# A nanobody against Endoribonuclease L-PSP, one substitution at a time

The target is the bacterial protein Endoribonuclease L-PSP: MDAVRIKTTPDPMEPFCLSQAFRIGDMVMVSGQAAITKEGELAGVGDFHRQAEQTFANLEEVLEAAGSSLDQVVKVTIYLTDMSHFEDIIALRQKYFSAPYPADTIVEVSSLALPELEIEIEATALVDGKTVNS

The starting binder is a nanobody of 122 residues: QLQLVESGGGLVQAGGSLRLSCTASGFRILMGWFRQGPGKEREFVASIHLLLRKTYYADSVKGRFTISRDNAKNTLYLQMNSLKSEDTAVYYCATPALPTTDFTSIELYDYWGKGTRVTVSS

Modelled complex:
Amino acid sequence: MDAVRIKTTPDPMEPFCLSQAFRIGDMVMVSGQAAITKEGELAGVGDFHRQAEQTFANLEEVLEAAGSSLDQVVKVTIYLTDMSHFEDIIALRQKYFSAPYPADTIVEVSSLALPELEIEIEATALVDGKTVNS
Amino acid sequence: QLQLVESGGGLVQAGGSLRLSCTASGFRILMGWFRQGPGKEREFVASIHLLLRKTYYADSVKGRFTISRDNAKNTLYLQMNSLKSEDTAVYYCATPALPTTDFTSIELYDYWGKGTRVTVSS
């Protein structure tokens, strides 16, 4: 089974020697997304919610390039630089995902790739399936 | 639309110092300074890449010029010390439209300010 590289146009990660995602069969693994646009702009400096919006927009774009969607995400890891945003994350899960919500790890880290970044999200999703309640 | 506005140019005596500023309307990860002297092509001066945490300088200015950035003000600086007559030029602030790890190639920079003139008198 081959892993198929997924990219957008332009691909902002290629110059830094990493891929945006790989599709393996009916699964896609997505690199951590942050509030950096494809044009190299950091969106929402000092504005957690604007950064979260850009991060989810980037994640959605990569998922769509893979033939997936936010509704098909089954696992995320959410990196924050300030865990005081924990309740904001609950609201963000409700806004961008649907029940049954993805399996989730949330952690506070001392820094992301730039000190101005406040949130990063990596994800694993289905391509040709859906989540079901048991 | 991204806007880049340089300031701080002027007339200065050889051996003197001058500080240029560039204010950008969006937060850019890679920014650079270029210059165009009388009758010359536009050339690279210095750049700063926030993600790679690197600065680069043309050999002709290394040790005399310092590029820096105030991220809170979204402002790029060029501190120019020990100025020489050959530093006389219009200085331009620039940034690429696309992410890159090439810091010095003029053809990768897409957005440009209007420039600020520096004249170094003997």
């Amino acid at each position: 089974m081959d892993a198929v590289r997924i990219k957008t146009t332009p691909d902002p990660m290629e110059p830094f020697c990493l891929s945006q995602a790989f599709r393996i069969g009916d699964m896609v693994m997505v690199s951590g997304q942050a509030a950096i646009t494809k044009e190299g702009e950091l969106a929402g400096v000092g504005d957690f919610h604007r950064q979260a919006e850009q991060t989810f927009a980037n994640l959605e774009e990569v998922l769509e390039a893979a033939g997936s969607s936010l509704d098909q995400v089954v696992k995320v890891t959410i990196y924050l630089t300030d865990m005081s945003h924990f309740e904001d994350i609950i609201a963000l899960r409700q806004k961008y995902f649907s029940a049954p919500y993805p399996a989730d790890t949330i952690v506070e880290v001392s820094s992301l790739a730039l000190p101005e970044l406040e949130i990063e999200i990596e994800a694993t999703a289905l391509v040709d399936g859906k989540t079901v309640n048991s | 639309q991204l806007q880049l506005v340089e300031s701080g140019g002027g007339l200065v005596q050889a051996g003197g110092s001058l500080r240029l500023s560039c204010t950008a309307s969006g937060f850019r990860i890679l920014m650079g300074w270029f210059r165009q002297g009388p009758g010359k092509e536009r050339e690279f001066v210095a750049s700063i890449h926030l993600l790679l945490r690197k600065t680069y300088y043309a050999d002709s200015v290394k040790g005399r010029f310092t590029i820096s950035r105030d991220n809170a003000k979204n402002t790029l600086y060029l501190q120019m010390n020990s100025l020489k007559s050959e530093d006389t030029a219009v200085y331009y602030c620039a940034t690429p439209a696309l992410p890159t790890t090439d810091f010095t190639s003029i053809e990768l920079y897409d957005y440009w300010g209007k420039g600020t003139r520096v004249t170094v008198s003997s």

The site is made of target loops. Binder Phe27, Arg28 and Ile29, in CDR1, meet a patch that includes target Ile36, Glu39 and Leu42. In CDR2, binder His49, Leu51 and Leu52 gather around target Phe16, while binder Leu98, Pro99 and Thr101, in CDR3, lie along target Pro10, Pro12, Pro15 and Phe16. Numbering is sequential along each chain and follows no antibody scheme.

All structures and binding outcomes here are computed predictions, not measurements. Each trial makes a substitution in the incumbent, the best design so far, and is ranked against it.

## CDR3 and CDR2 across the target loops

Q: Does P99L raise, lower or preserve binding to the target?

A: It raises predicted binding by a large margin, and P99L joins the incumbent. Binder Pro99 rests on target Pro12, whereas leucine reaches target Phe16 and Gly40. The longer nonpolar side chain probably fills this space better, and replacing proline also frees a backbone NH.

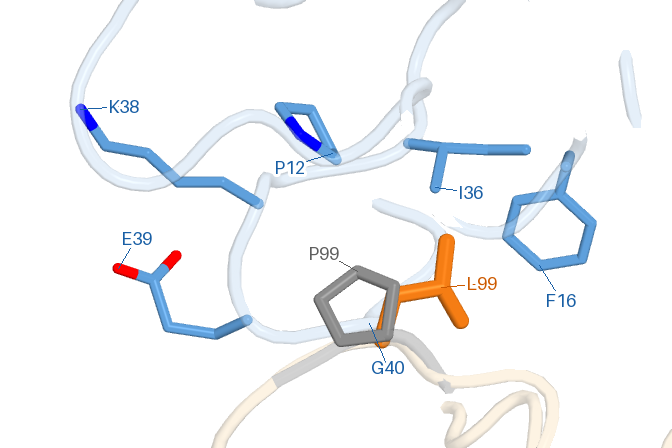
P99L, with the old side chain in gray, the new one in orange and target residues, including Pro12, Phe16 and Gly40, in blue. Throughout, dashed lines are the polar contacts of just the one model drawn; the text follows the consensus of the predictions, so the two can differ.

Q: True or false: with R53G, the binder no longer binds as well as the incumbent?

A: False; it is predicted to bind about as well, and the incumbent stays. Binder Arg53 hydrogen-bonds to the backbone of target Ala113, while glycine makes no lasting contact. Other changes may compensate: binder Leu51 trades target Ala113 for Ile36, and binder Leu99 gains a backbone hydrogen bond with target Lys38.

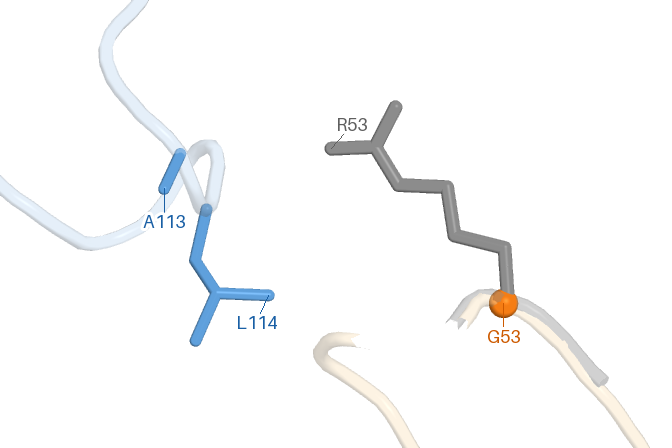
R53G beside target Ala113 and Leu114.

Q: Is F103M good or bad for binding?

A: Good, by the prediction, and it is carried forward. Neither side chain at binder position 103 holds a contact with the target. Elsewhere, binder Leu99 picks up target Pro12, and binder Ile29 loses target Ile36 and Leu114. The effect may be indirect, since these shifts do not clearly explain it.

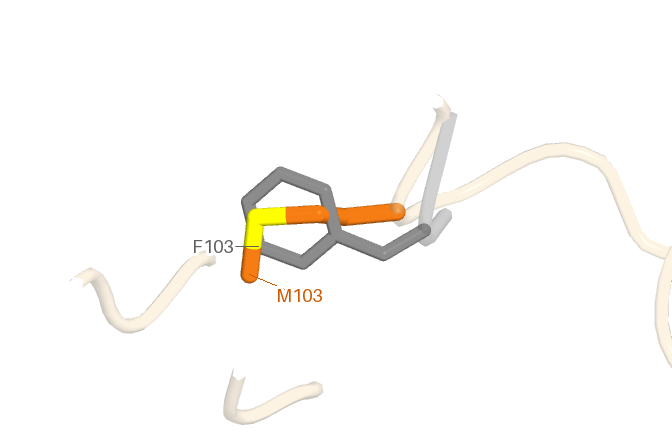
F103M, with no target residue close enough to draw.

Q: Does L98K improve binding, or is it a liability?

A: It improves modelled binding and enters the incumbent. Binder Leu98 lies against target Pro10, while lysine only grazes target Lys38, Glu39 and Gly40. Binder Leu51 also loses its contact with target Ala113. No salt bridge appears, and the contacts leave the gain unexplained.

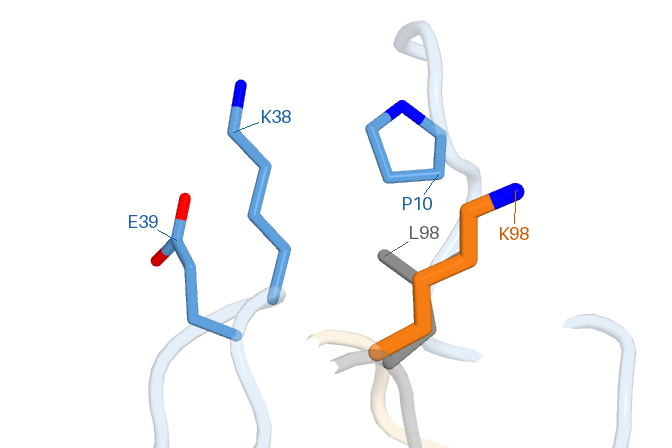
L98K near target Pro10, Lys38 and Glu39.

## Around target Phe16

Q: Would the binder bind better or worse after H49W?

A: Far worse, according to the model, so binder His49 stays. The histidine sits against target Phe16, but with tryptophan the binder cannot be placed reliably on the target. A plausible reading is that the double ring is too large for this space.

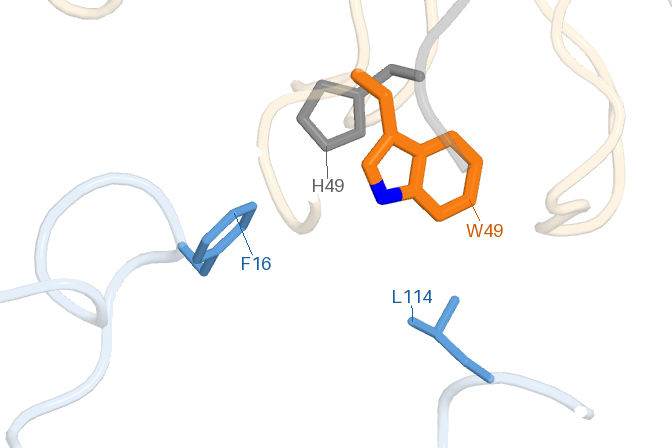
H49W with target Phe16 and Leu114.

Q: Does L99Y raise, lower or preserve binding?

A: It lowers predicted binding sharply and is dropped. In the incumbent, binder Leu99 nestles among target Pro12, Phe16, Ile36 and Gly40 and shares a backbone hydrogen bond with target Lys38. The tyrosine variant has no trustworthy pose. Its rigid ring and polar hydroxyl may fit poorly in this largely nonpolar pocket.

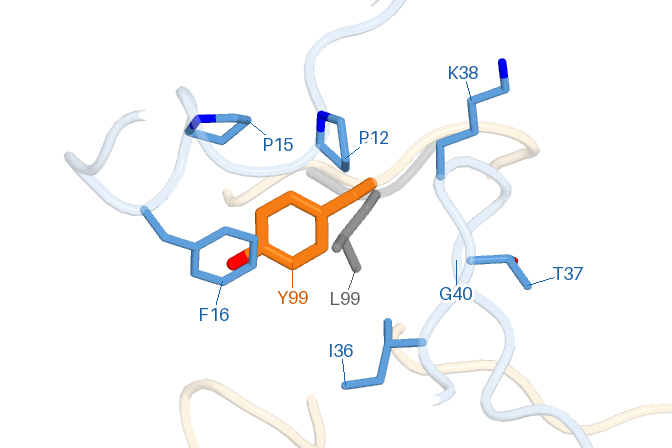
L99Y laid onto the earlier design's pose, among target residues including Pro12, Phe16, Ile36 and Lys38.

## Along CDR3

Q: True or false: D110G leaves the binder weaker than the incumbent?

A: False; it is now expected to bind better, and D110G is kept. Neither aspartate nor glycine at binder position 110 engages the target consistently, so contacts do not explain the result. Removing a charge or loosening the backbone might help CDR3 settle.

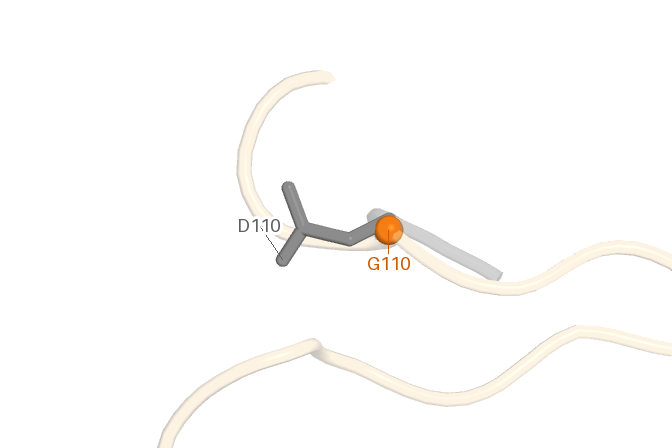
D110G, with no target residue near enough to show.

Q: Good or bad for binding: K98R?

A: Neither, in the prediction, so lysine stays. Binder Lys98 brushes target Pro10, Lys38, Glu39 and Gly40, whereas arginine settles against that same proline. The positive charge is conserved, and the closer contact brings no evident benefit.

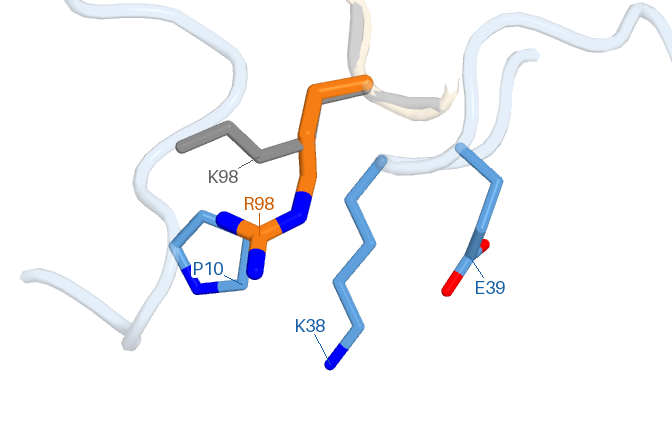
K98R near target Pro10, Lys38 and Glu39.

Q: Is A97K an improvement or a liability?

A: Neither; it is computed to be neutral and is not adopted. Alanine and lysine at binder position 97 both just skim target Lys38 and Glu39. A lysine could in principle pair with that glutamate, but no salt bridge forms.

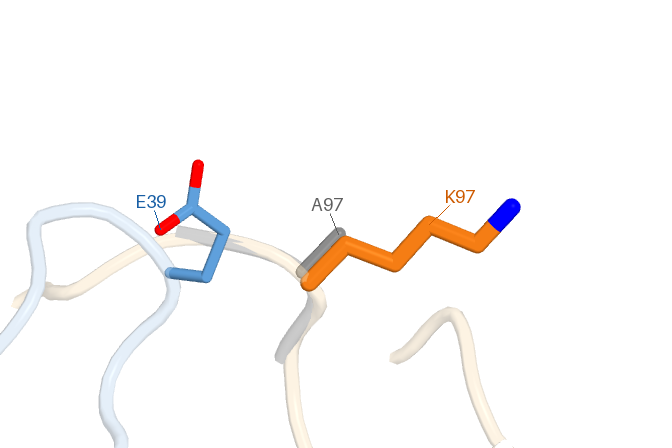
A97K beside target Glu39.

Q: Would binding be better or worse after T101S?

A: Neither; it is expected to be similar, and binder Thr101 remains. Both residues hydrogen-bond to the backbone of target Pro15 and lean on that residue. Serine, lacking threonine's methyl group, loses target Phe16, which binder Leu52 now touches. The shared hydroxyl may matter more than the methyl.

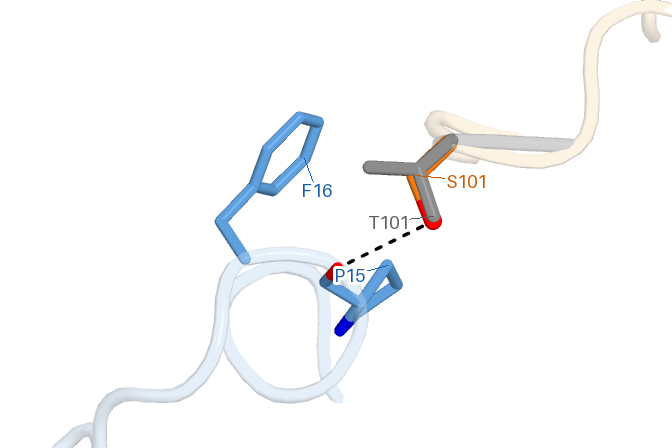
T101S against target Pro15 and Phe16.

Q: Does L99W raise, lower or preserve binding?

A: It lowers modelled binding greatly, so binder Leu99 stays. Tryptophan keeps leucine's packing partners and adds target Glu41, but exchanges the backbone hydrogen bond with target Lys38 for a bond to the backbone of target Thr37.

Its neighbours shift too. Binder Ile29 loses its packing and backbone hydrogen bond with target Gly40 and meets target Leu42 instead, binder Leu51 loses target Ile36, and binder Arg28 gains a salt bridge to target Glu41. The bulky ring seems to win its extra contact at the expense of the surrounding fit.

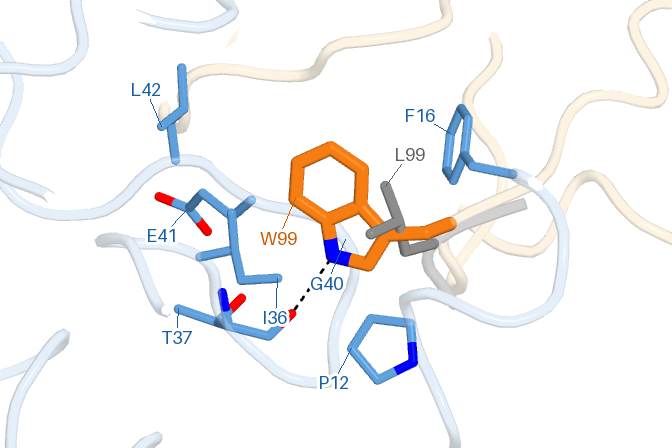
L99W among target residues including Phe16, Ile36, Thr37, Gly40 and Glu41.

Q: True or false: with K98L, the binder falls behind the incumbent?

A: False; predicted binding is about the same, and the incumbent stands. Leucine at binder position 98 replaces lysine's glancing contacts with packing against target Pro10. Binder Arg28 gains the salt bridge to target Glu41, while binder Leu99 loses target Ile36. Lysine's earlier advantage does not reappear in this background, which now includes D110G, and the contacts do not say why.

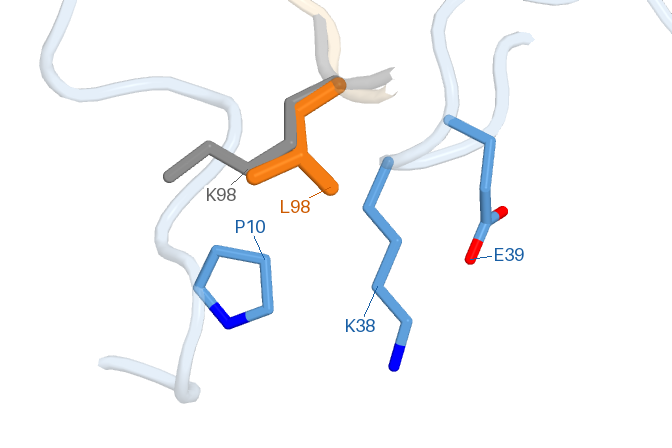
K98L near target Pro10, Lys38 and Glu39.

## The nonpolar patch and its rim

Q: Is L51W good or bad for binding?

A: Bad, the model predicts, and it is set aside. Binder Leu51 touches target Phe16, Ile36 and Leu114. Tryptophan keeps the first two but exchanges target Leu114 for Ala113, and binder Arg28 again pairs with target Glu41. A branched side chain probably matches this surface better than a broad, flat ring.

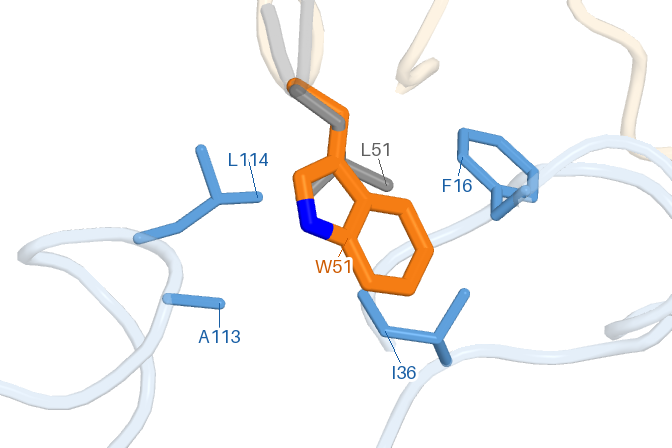
L51W with target Phe16, Ile36, Ala113 and Leu114.

Q: Does K98H improve binding, or is it a liability?

A: Neither; the prediction is neutral, and binder Lys98 is retained. Histidine rests on target Pro10, which lysine only skirts. Trading a flexible, charged chain for a mostly uncharged ring appears to matter little here.

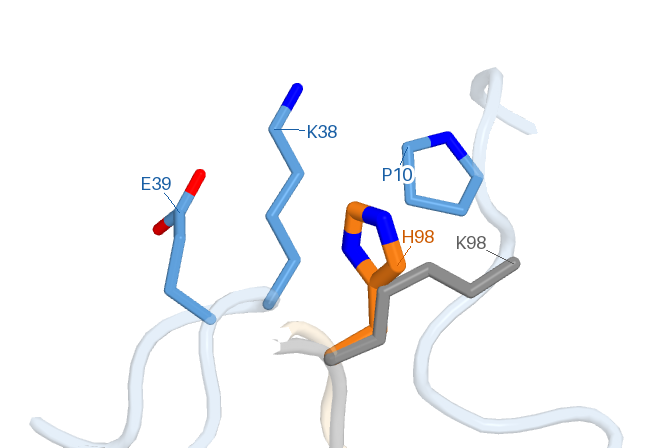
K98H beside target Pro10, Lys38 and Glu39.

Q: Would the binder bind better or worse after L99E?

A: Worse, apparently, in the computed ranking, so leucine stays. Glutamate at binder position 99 keeps the backbone hydrogen bond with target Lys38 and the packing against target Pro12, Phe16 and Gly40, but loses target Ile36. Placing a charge among nonpolar groups is probably costly, and a salt bridge gained between binder Arg28 and target Glu41 does not rescue the variant.

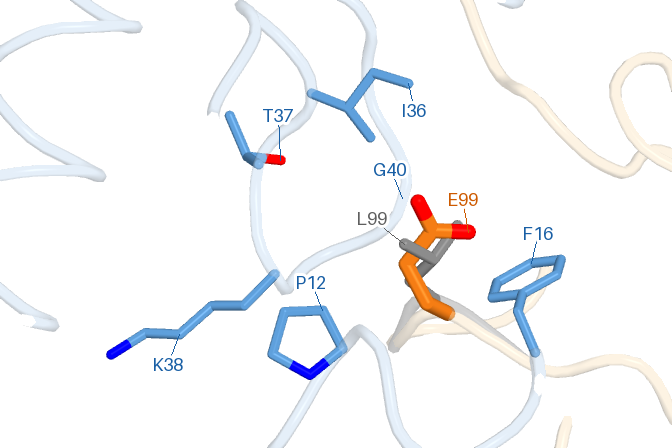
L99E among target residues including Pro12, Phe16, Ile36 and Lys38.

Q: Does K98E raise, lower or preserve binding?

A: It preserves predicted binding, leaving the incumbent unchanged. Binder Glu98 lies against target Pro10 in place of lysine's faint contacts. Since reversing the charge makes so little difference, attraction to target Glu39 is unlikely to be important at this position.

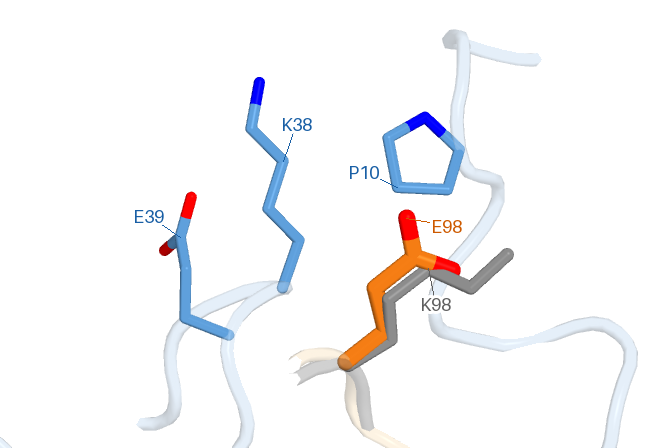
K98E near target Pro10, Lys38 and Glu39.

Q: True or false: with K98Y, the binder no longer matches the incumbent?

A: False; it is modelled to bind about as well, and binder Lys98 stays. Tyrosine also swaps lysine's light touches for packing against target Pro10. The ring that fares so poorly at binder position 99 is tolerated one residue away, presumably because the rim offers more room.

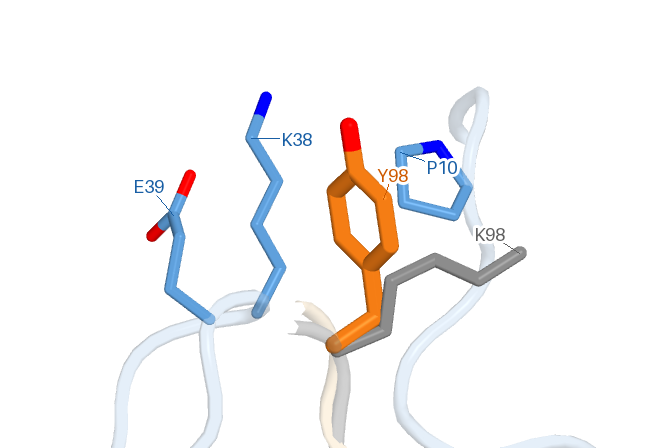
K98Y beside target Pro10, Lys38 and Glu39.

## The whole interface

The best design carries L98K+P99L+F103M+D110G and is predicted to bind far better than the start, with a confidently modelled interface.

Its sequence is: QLQLVESGGGLVQAGGSLRLSCTASGFRILMGWFRQGPGKEREFVASIHLLLRKTYYADSVKGRFTISRDNAKNTLYLQMNSLKSEDTAVYYCATPAKLTTDMTSIELYGYWGKGTRVTVSS

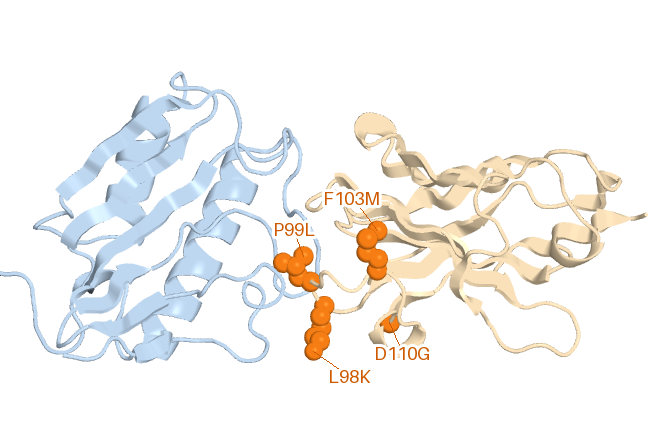
The final complex, with the target in pale blue, the binder in pale orange and side chains that differ from the start as orange spheres.

The predictions favor moderately sized side chains around target Phe16 and Ile36. Binder position 99 matters most clearly: leucine fills the nonpolar pocket while its backbone bonds to target Lys38, and it outranks proline, tyrosine, tryptophan and glutamate. Nearby, binder His49 and Leu51 are both preferred to tryptophan, and binder position 101 accepts either threonine or serine to bond with the backbone of target Pro15.

Binder Phe27, Arg28 and Ile29 add hydrogen bonds to the backbone of target Leu42, Glu39 and Gly40, respectively, although no trial tests their side chains. Binder positions 53 and 97 tolerate the substitutions tried, and position 98 accepts varied chemistry in the final background. Binder Met103 and Gly110 are favored without any lasting target contact, so residues away from the interface deserve attention too.

Above all, the predictions favor keeping bulky rings out of binder positions 49, 51 and 99, and negative charge out of position 99, even when such changes bring new contacts.